# Fitting a minibinder to a formyl transferase surface

The chemical problem at this site is a mostly helical surface that mixes greasy side chains with histidines and charged groups. A binder has to cover the hydrophobic parts without stripping water from charges it cannot pair. The target is a formyl transferase N-terminal domain-containing protein from an unclassified Azospirillum.

Target sequence, possibly one domain of the protein: MPRSIVLLCPPDDRFHLASMLAVHNPALTVTAVSTAEALEGVLAAVDPDTRLIAFRTGVVVPERLLARLQGPAYNFHPGPPAFPGKHPVAFALYDGAARFGATAHEMAAVVDSGPIVGVAEFEVGLAASYADVNERAIGAMIHLFLRLAQPLAASPGPLPRLPVAWGPRRCSQKALEALCALTPDLDPTELQRRVRAFGPVPGTPLAMTVHGHRFAYAG

Starting 69-residue binder: DDDDKEEWLTFQLKDKLIALFFYLHLTFYSMAIGLGIPEIRLNDDASVDVFTSNKRQRRAARRSVKYFR

This is the structural model for those sequences.
């Protein structure tokens, strides 16, 4: 059984994630961190058989830190295998995806590229909002964590890899910015498509720049 | 979701461990989407009582319990 797990997660998630693991291994030591600096400090001191699990985090774990660990580190991605990378809800809505979900995978040098060990998916209705899909994706992530908590907390070896591959679409900040840079000649149907998908994204990325002045879409 | 009028919901689960996982899922989900944590009782008979005036929380409970049945 694993003796130690490091959770890389928001501070508010710590209690539930640790509790879900402890049900299966009450002797487990769980250490939670939320920043790259804290992660660096903890991983410098841990036993190499420590398991690293990332959940709802934007912190990128460099390969040199992964190399300190004997077994795989795991990440929970808030999107299905078809939507690796950033802003998966937005890109799913933009693409008109019929399904969405969450993915558990081994960490690798490239973000959201390692072998997949779990998937939870749900159907996306034609009228589904960004908020509804995002909230259901959070539910799928939590459910997926619960499904994997036993082997994560109690199995000494790696989790079984699924015969499931990441899709080819790379959901990047650059791709988001390109789609959110509006122009006056944009087709009205394409504008509505972008508003539905990217209008709810925090930071109000939809904007037009006119003579160096940024005009953000307000609705 | 048509049940936003009822403030007290009871869900019967197969056993107490499954009921505990439903409890943990619902409380985590409610916190994560900003609804706060509702009053919940995990009973000896593997039922779970959820009391909330928030219709989004009641819908969330009904949706979430399907993972555990």
């Amino acid at each position: 059984m694993p003796r130690s797990i490091v959770l890389l997660c928001p501070p508010d998630d710590r209690f539930h994630l640790a509790s879900m693991l402890a049900v299966h291994n009450p002797a487990l030591t769980v250490t939670a961190v939320s920043t790259a600096e804290a992660l660096e400090g903890v991983l410098a001191a841990v036993d190499p058989d420590t398991r690293l699990i990332a959940f709802r985090t934007g912190v990128v774990v460099p390969e040199r830190l992964l190399a300190r660990l004997q077994g795989p580190a795991y990440n929970f991605h808030p999107g299905p295998p078809a939507f690796p990378g950033k802003h998966p809800v937005a890109f799913a809505l933009y693409d008109g995806a019929a399904r969405f979900g969450a993915t558990a995978h081994e960490m690798a040098a490239v973000v959201d590229s390692g072998p997949i060990v779990g998937v939870a998916e749900f159907e996306v209705g034609l009228a589904a909002s960004y908020a509804d899909v995002n909230e259901r994706a959070i539910g799928a992530m939590i459910h997926l964590f619960l499904r994997l908590a036993q082997p994560l907390a109690a199995s000494p070896g790696p989790l079984p890899r699924l015969p499931v591959a990441w899709g080819p679409r790379r959901c990047s900040q650059k791709a988001l910015e390109a789609l959110c840079a509006l122009t006056p000649d944009l087709d009205p149907t394409e504008l509505q498509r972008r508003v539905r998908a990217f209008g709810p994204v925090p930071g109000t990325p939809l904007a037009m720049t006119v003579h160096g002045h940024r005009f953000a879409y307000a609705g | 979701d048509d049940d936003d009028k009822e403030e007290w919901l009871t869900f019967q689960l197969k056993d107490k461990l499954i009921a505990l996982f439903f409890y943990l899922h619902l409380t985590f989900y409610s916190m994560a989407i900003g609804l706060g944590i509702p009053e919940i009782r995990l009973n000896d008979d593997a039922s779970v009582d959820v009391f909330t005036s928030n219709k989004r929380q009641r819908r969330a409970a009904r949706r979430s319990v399907k993972y555990f049945r």

All structures and binding changes here come from computer prediction, with nothing measured at the bench.

The starting binder makes contact through two helices. The first sets Phe21, Leu24, His25, Phe28, Tyr29 and Ile33 against the target, while the second supplies Arg56, Arg63, Tyr67 and Phe68. Mutations are always in the binder, and each mutant is built from and compared with the best design so far, called the template.

## 1. Leu35 to Pro, Tyr67 to Trp

Changing Leu35 to Pro and Tyr67 to Trp sends computed binding sharply down. Leu35 is a loop residue with no stable target contact, while Tyr67 rests against target His143. The mutant cannot be placed reliably on the target. Proline may distort the loop, or the larger indole may fit poorly.

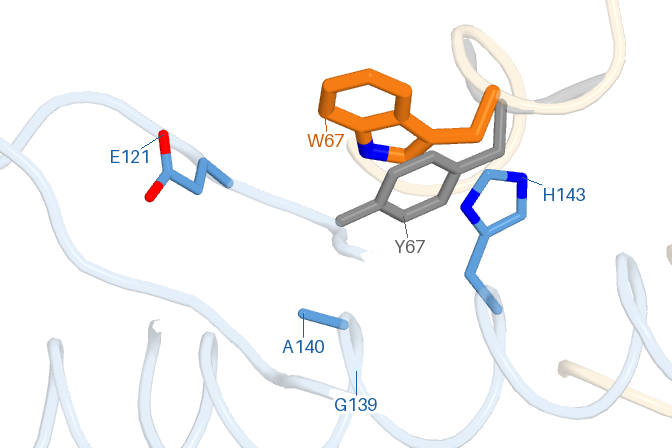
Tyr67 to Trp overlaid on the template's pose, with the old side chain gray, the new one orange, and target Glu121, Gly139, Ala140 and His143 blue. The close-ups each come from a single predicted structure, whose polar contacts are dashed; some don't hold up in repeat predictions, and the text doesn't count them.

## 2. Ile40 to Val, Arg59 to Lys

With Ile40 to Val and Arg59 to Lys, computed binding goes up. Position 40, on a strand, has no lasting target contact before or after. Arg59 in the second helix has none either, and its replacement only grazes target Asp132.

Elsewhere, His25 gains packing against target Gly139 and Tyr29 against target Ile142, while Thr27 loses its hydrogen bond to target His16. These shifts do not clearly explain the gain. Both mutations enter the template.

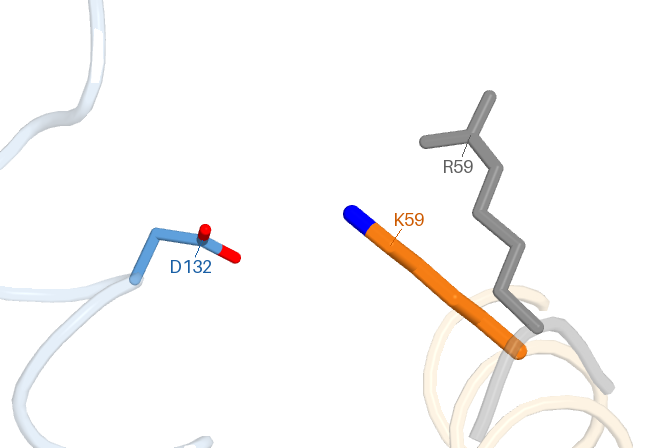
Arg59 to Lys beside target Asp132.

## 3. Arg56 to Tyr, Phe68 to His

The pairing of Arg56 to Tyr with Phe68 to His is predicted to weaken binding greatly. Binder Arg56 forms a salt bridge with target Glu135, and Phe68 lies against target Leu146. No dependable complex emerges, plausibly because tyrosine lacks the charge and histidine is a more polar partner for leucine.

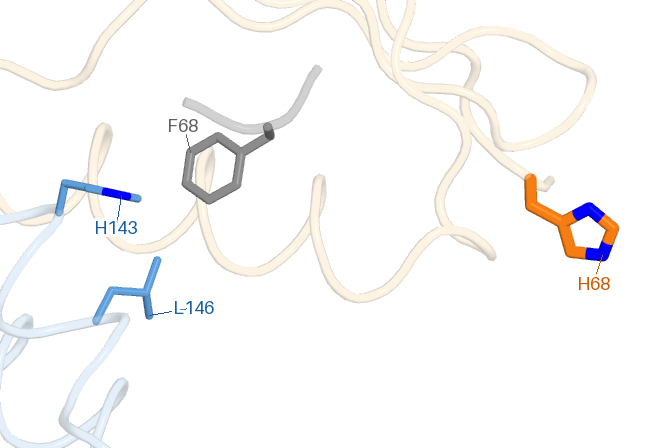
Phe68 to His overlaid on the template's pose, near target His143 and Leu146.

## 4. His25 to Phe, Tyr67 to Arg

Computed binding drops steeply with His25 to Phe and Tyr67 to Arg. His25 hydrogen bonds to the backbone of target Gly139 and nestles against target Ile142 and His143. Tyr67 covers the same glycine and histidine.

The mutant's placement is uncertain, but phenylalanine cannot make that hydrogen bond, and arginine replaces a flat ring with a flexible charge. Either could be responsible.

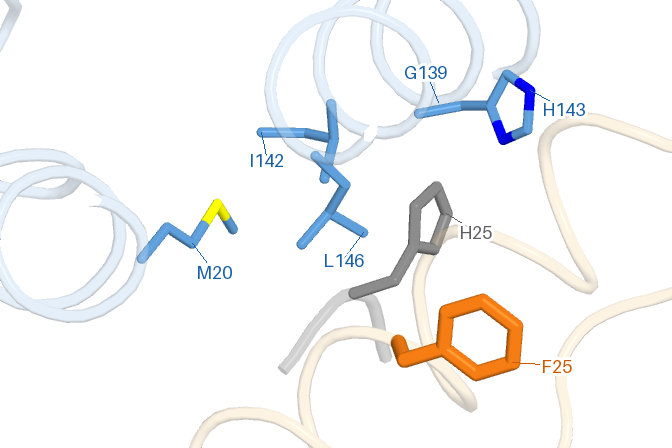
His25 to Phe among target Met20, Gly139, Ile142, His143 and Leu146.

## 5. Ala32 to Val, Arg63 to Met

Ala32 to Val plus Arg63 to Met gives a large fall in computed binding. Ala32, in the first helix, just brushes target Arg56, Ile138 and Ile142. Arg63 pairs with target Asp132 while lying against target Arg136.

Methionine would relieve that close approach of positive charges, but it also gives up the salt bridge. With no trustworthy model of the complex, this loss cannot be separated from possible crowding by valine.

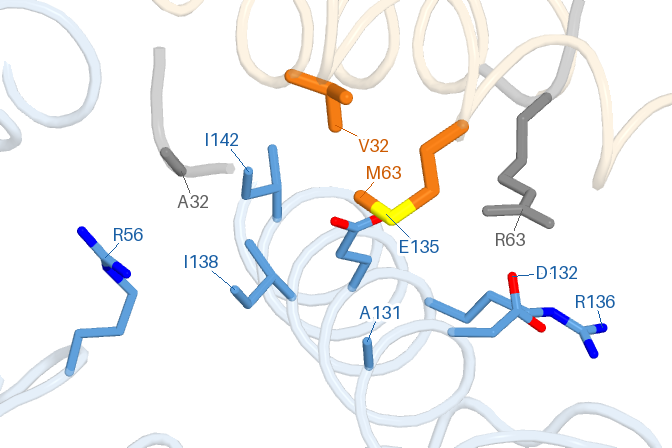
Arg63 to Met and Ala32 to Val overlaid on the template's pose, with target residues including Arg56, Asp132, Arg136 and Ile138.

## 6. Tyr67 to Glu, Phe68 to Met

Mutating Tyr67 to Glu and Phe68 to Met is predicted to weaken binding substantially. The original rings cover target Gly139, His143 and Leu146, whereas their replacements only skim His143 and Leu146. Arg63 also loses its salt bridge to target Asp132. The aromatic pair may therefore help seat the second helix as a whole.

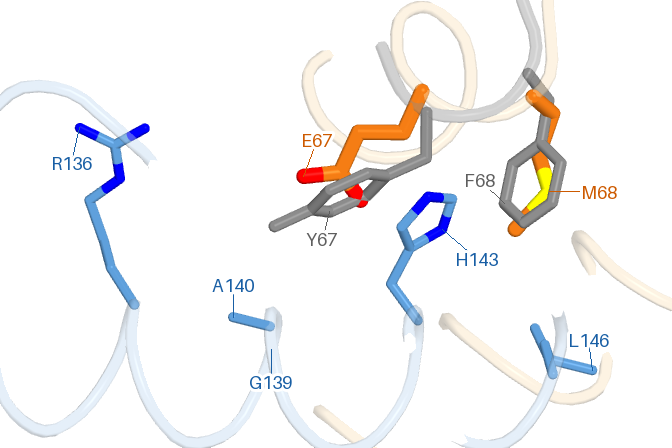
Tyr67 to Glu and Phe68 to Met facing target Arg136, Gly139, Ala140, His143 and Leu146.

## 7. Phe28 to Gly, Phe68 to His

When Phe28 to Gly accompanies Phe68 to His, computed binding goes far down. Phe28 occupies a pocket lined by target Asp13, His16, Leu17, Met20, Phe55 and Ile142. Glycine would empty it and may loosen the helix, and no convincing bound arrangement is found. The histidine could also contribute by disturbing contact with target Leu146.

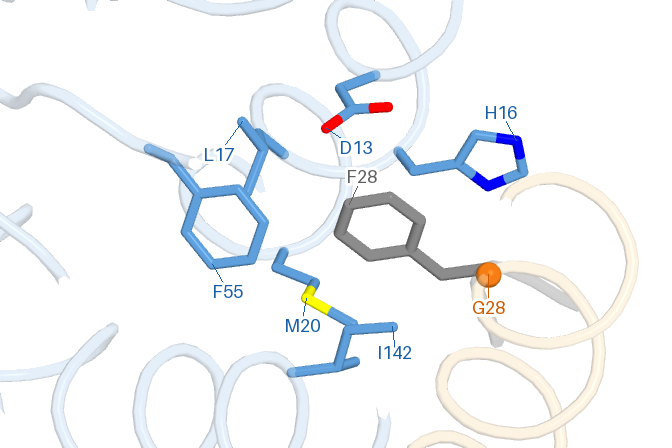
Phe28 to Gly overlaid on the template's pose, amid target Asp13, His16, Leu17, Met20, Phe55 and Ile142.

## 8. His25 to Tyr, Arg63 to Val

His25 to Tyr and Arg63 to Val together lower computed binding severely. The template residues hydrogen bond to target Gly139 and pair with target Asp132, respectively, while the mutant's contacts are unresolved. Tyrosine can donate a hydrogen bond, but its hydroxyl probably reaches too far to mimic histidine. Valine has no charge and is less comfortable in a helix.

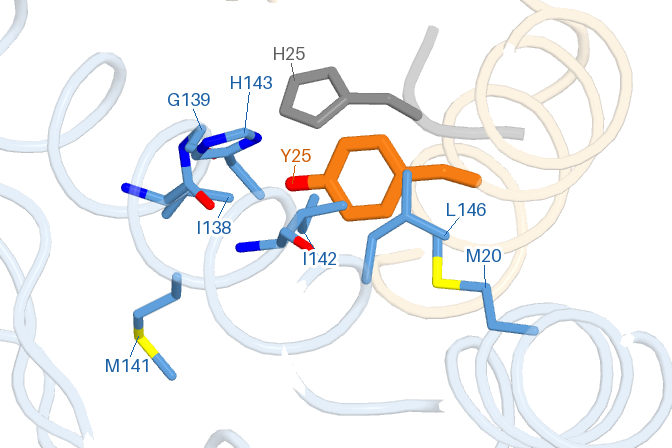
His25 to Tyr overlaid on the template's pose, with target residues including Gly139, Ile142 and His143.

## 9. Phe28 to Leu, Arg56 to Phe

For Phe28 to Leu with Arg56 to Phe, the prediction is much weaker binding. Leucine still meets target Asp13, His16, Leu17 and Ile142, but no longer reaches Met20 or Phe55, suggesting that it underfills the pocket. Binder Phe56 finds no regular partner in place of the salt bridge to target Glu135. The His25 hydrogen bond and Arg63 salt bridge disappear too, so the disturbance spreads beyond the mutated sites.

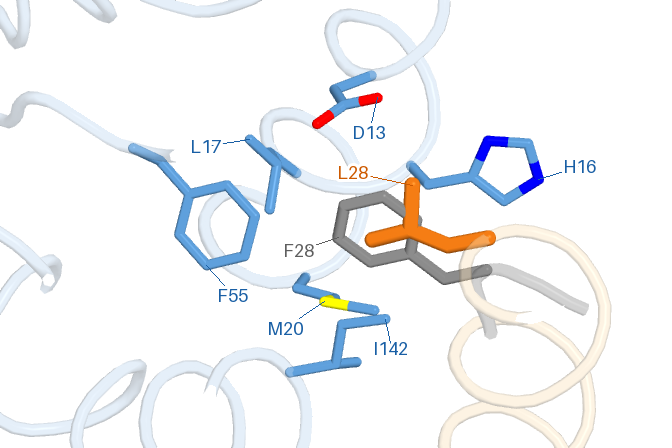
Phe28 to Leu among target Asp13, His16, Leu17, Met20, Phe55 and Ile142.

## 10. Phe21 to Met, Ile33 to Leu

Swapping Phe21 to Met and Ile33 to Leu takes computed binding down a long way. Phe21 contacts target His24 and Leu146, while methionine keeps only a glancing contact with the latter. Leu33 retains target Glu135 and Ile138 as partners, but nearby Tyr29 comes away from target Ile138 and Ile142. Altered branching at position 33 could upset that packing, though its effect is not isolated.

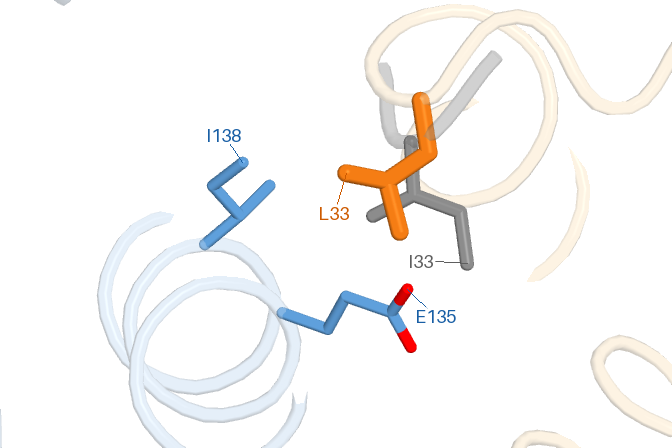
Ile33 to Leu against target Glu135 and Ile138.

## 11. Thr27 to Ser, Arg63 to Phe

Thr27 to Ser combined with Arg63 to Phe is predicted to weaken binding drastically. Thr27, on the first helix, has only marginal contact with target His16 in this template, so losing the Arg63 salt bridge to target Asp132 seems the likelier cause. As with methionine and valine at position 63, the complex is poorly defined, although each case includes a second mutation.

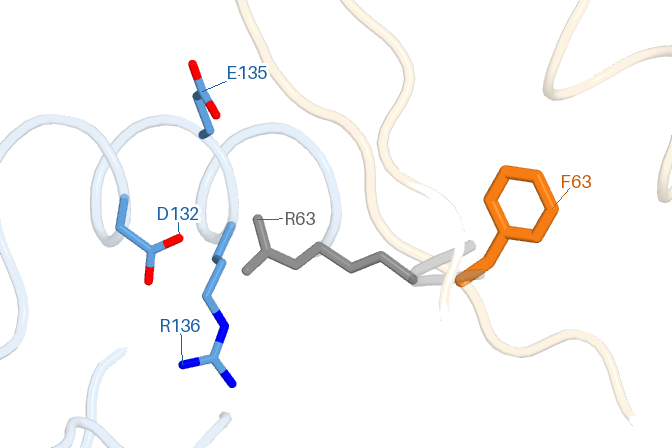
Arg63 to Phe overlaid on the template's pose, near target Asp132, Glu135 and Arg136.

## 12. Phe21 to Trp, Tyr67 to Lys

After Phe21 to Trp and Tyr67 to Lys, computed binding is far lower. The new contacts cannot be read with confidence. Tryptophan may be too bulky for the space Phe21 occupies by target His24 and Leu146, and lysine lacks the flat face that Tyr67 presents to target Gly139 and His143.

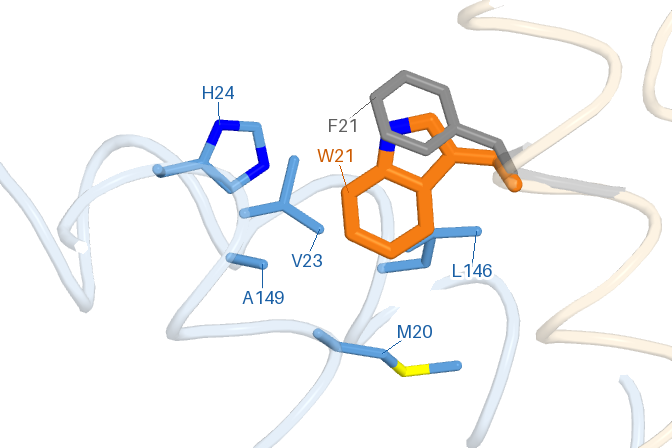
Phe21 to Trp overlaid on the template's pose, near target Met20, Val23, His24, Leu146 and Ala149.

## 13. Phe21 to Glu, Met31 to Arg

Changing Phe21 to Glu and Met31 to Arg is predicted to strengthen binding. Met31, on the first helix, lies against target Asp12 and Asp13 without complementing their charge. Arginine forms a salt bridge with that Asp13 and a hydrogen bond to the Asp12 backbone, which plausibly outweigh its closeness to target Arg56.

Glu21 keeps contact with target Leu146 but leaves target His24. Thr27 and the Phe28 backbone regain hydrogen bonds to target His16, though both also appear in mutants 6 and 10. Arg31 is the more obvious explanation, but neither mutation is tested alone. Both are carried into the template.

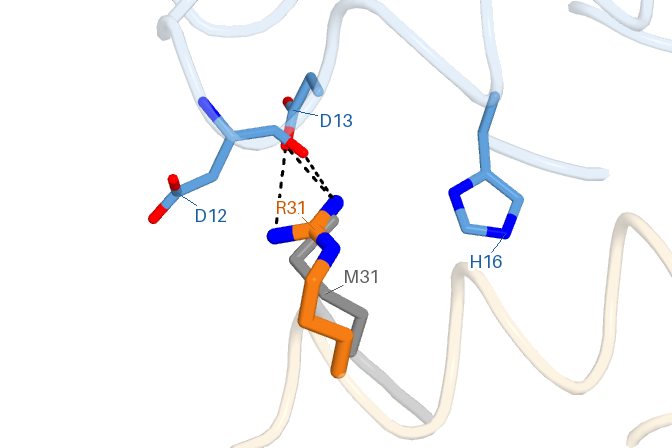
Met31 to Arg beside target Asp12, Asp13 and His16.

## 14. Glu21 to Ile, Lys59 to Tyr

With Glu21 to Ile and Lys59 to Tyr, computed binding falls heavily. In the updated template, Glu21 leans on target Leu146 and Lys59 now forms a salt bridge with target Asp132. The mutant has no well-defined placement. Isoleucine ought to suit a leucine neighbour, so the lost positive charge is a reasonable suspect.

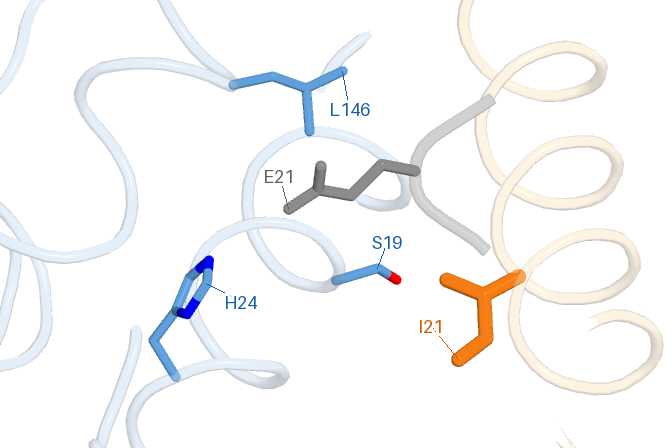
Glu21 to Ile overlaid on the template's pose, near target Ser19, His24 and Leu146.

## 15. Ala32 to Leu, Tyr67 to Phe

Ala32 to Leu and Tyr67 to Phe leave computed binding essentially unchanged. Leucine turns faint contacts with target Arg56 and Ile138 into real packing. Phe67 covers target Gly139, Ala140 and His143, but lacks the hydrogen bond that Tyr67 now makes to that alanine's backbone.

The ring may thus matter more than its hydroxyl, unless leucine is offsetting a loss. Neither mutation is kept.

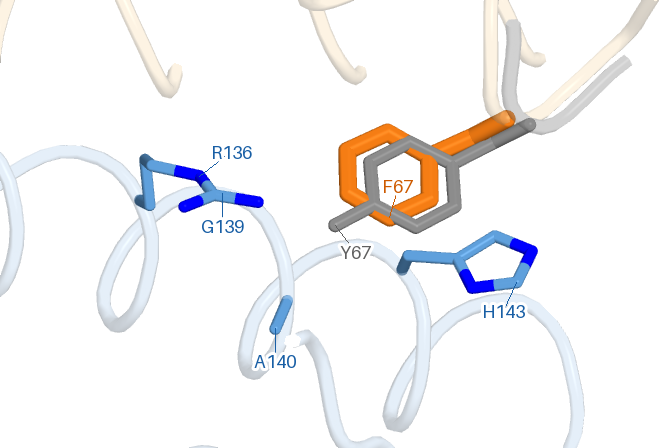
Tyr67 to Phe against target Arg136, Gly139, Ala140 and His143.

## 16. Phe28 to Asn, Tyr67 to Arg

Phe28 to Asn alongside Tyr67 to Arg is predicted to weaken binding by a wide margin. No reliable complex results. Asparagine is probably too small and polar for the pocket around target Leu17, Met20 and Phe55, and arginine again removes the ring lying over target Gly139 and His143.

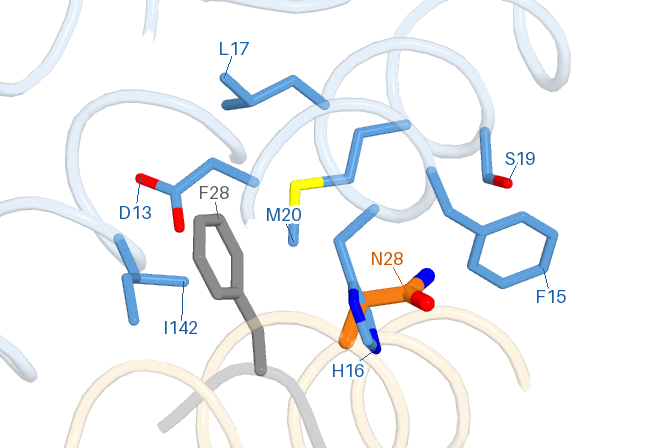
Phe28 to Asn overlaid on the template's pose, with target residues including His16, Leu17, Met20 and Ile142.

## What this target wants from a binder

The best design is mutant 13, whose predicted binding is far stronger than that of the start, with a confidently modelled interface. It carries Phe21 to Glu, Met31 to Arg, Ile40 to Val and Arg59 to Lys.

Final sequence: DDDDKEEWLTFQLKDKLIALEFYLHLTFYSRAIGLGIPEVRLNDDASVDVFTSNKRQRKAARRSVKYFR

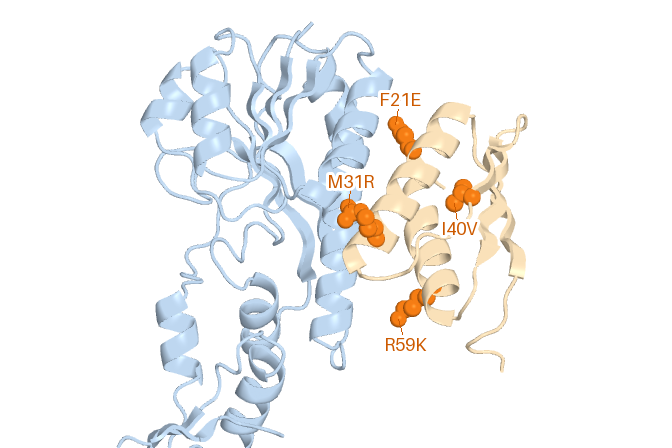
The final complex, with the target pale blue, the binder pale orange and side chains that differ from the start as orange spheres.

Because mutations come in pairs, preferences at single positions are inferences. At the centre, the predictions favor Phe28 filling the pocket around target Leu17, Met20 and Phe55, and His25 combining packing with a hydrogen bond to target Gly139. Leu24, Tyr29 and Ile33 extend that packing. They also favor Tyr or Phe at binder position 67, over target His143, and Phe68 against target Leu146.

Around this core, the predictions favor positive side chains facing the target's acids: Arg31 for Asp13, Arg56 for Glu135, and Lys59 and Arg63 for Asp132. Binder position 21 need not be aromatic, at least alongside Arg31.

The changes they disfavor are shrinking Phe28, replacing His25 with a larger ring, putting a charged chain at position 67, exchanging Phe68 for His or Met, and trading the binder's salt-bridging residues for neutral ones.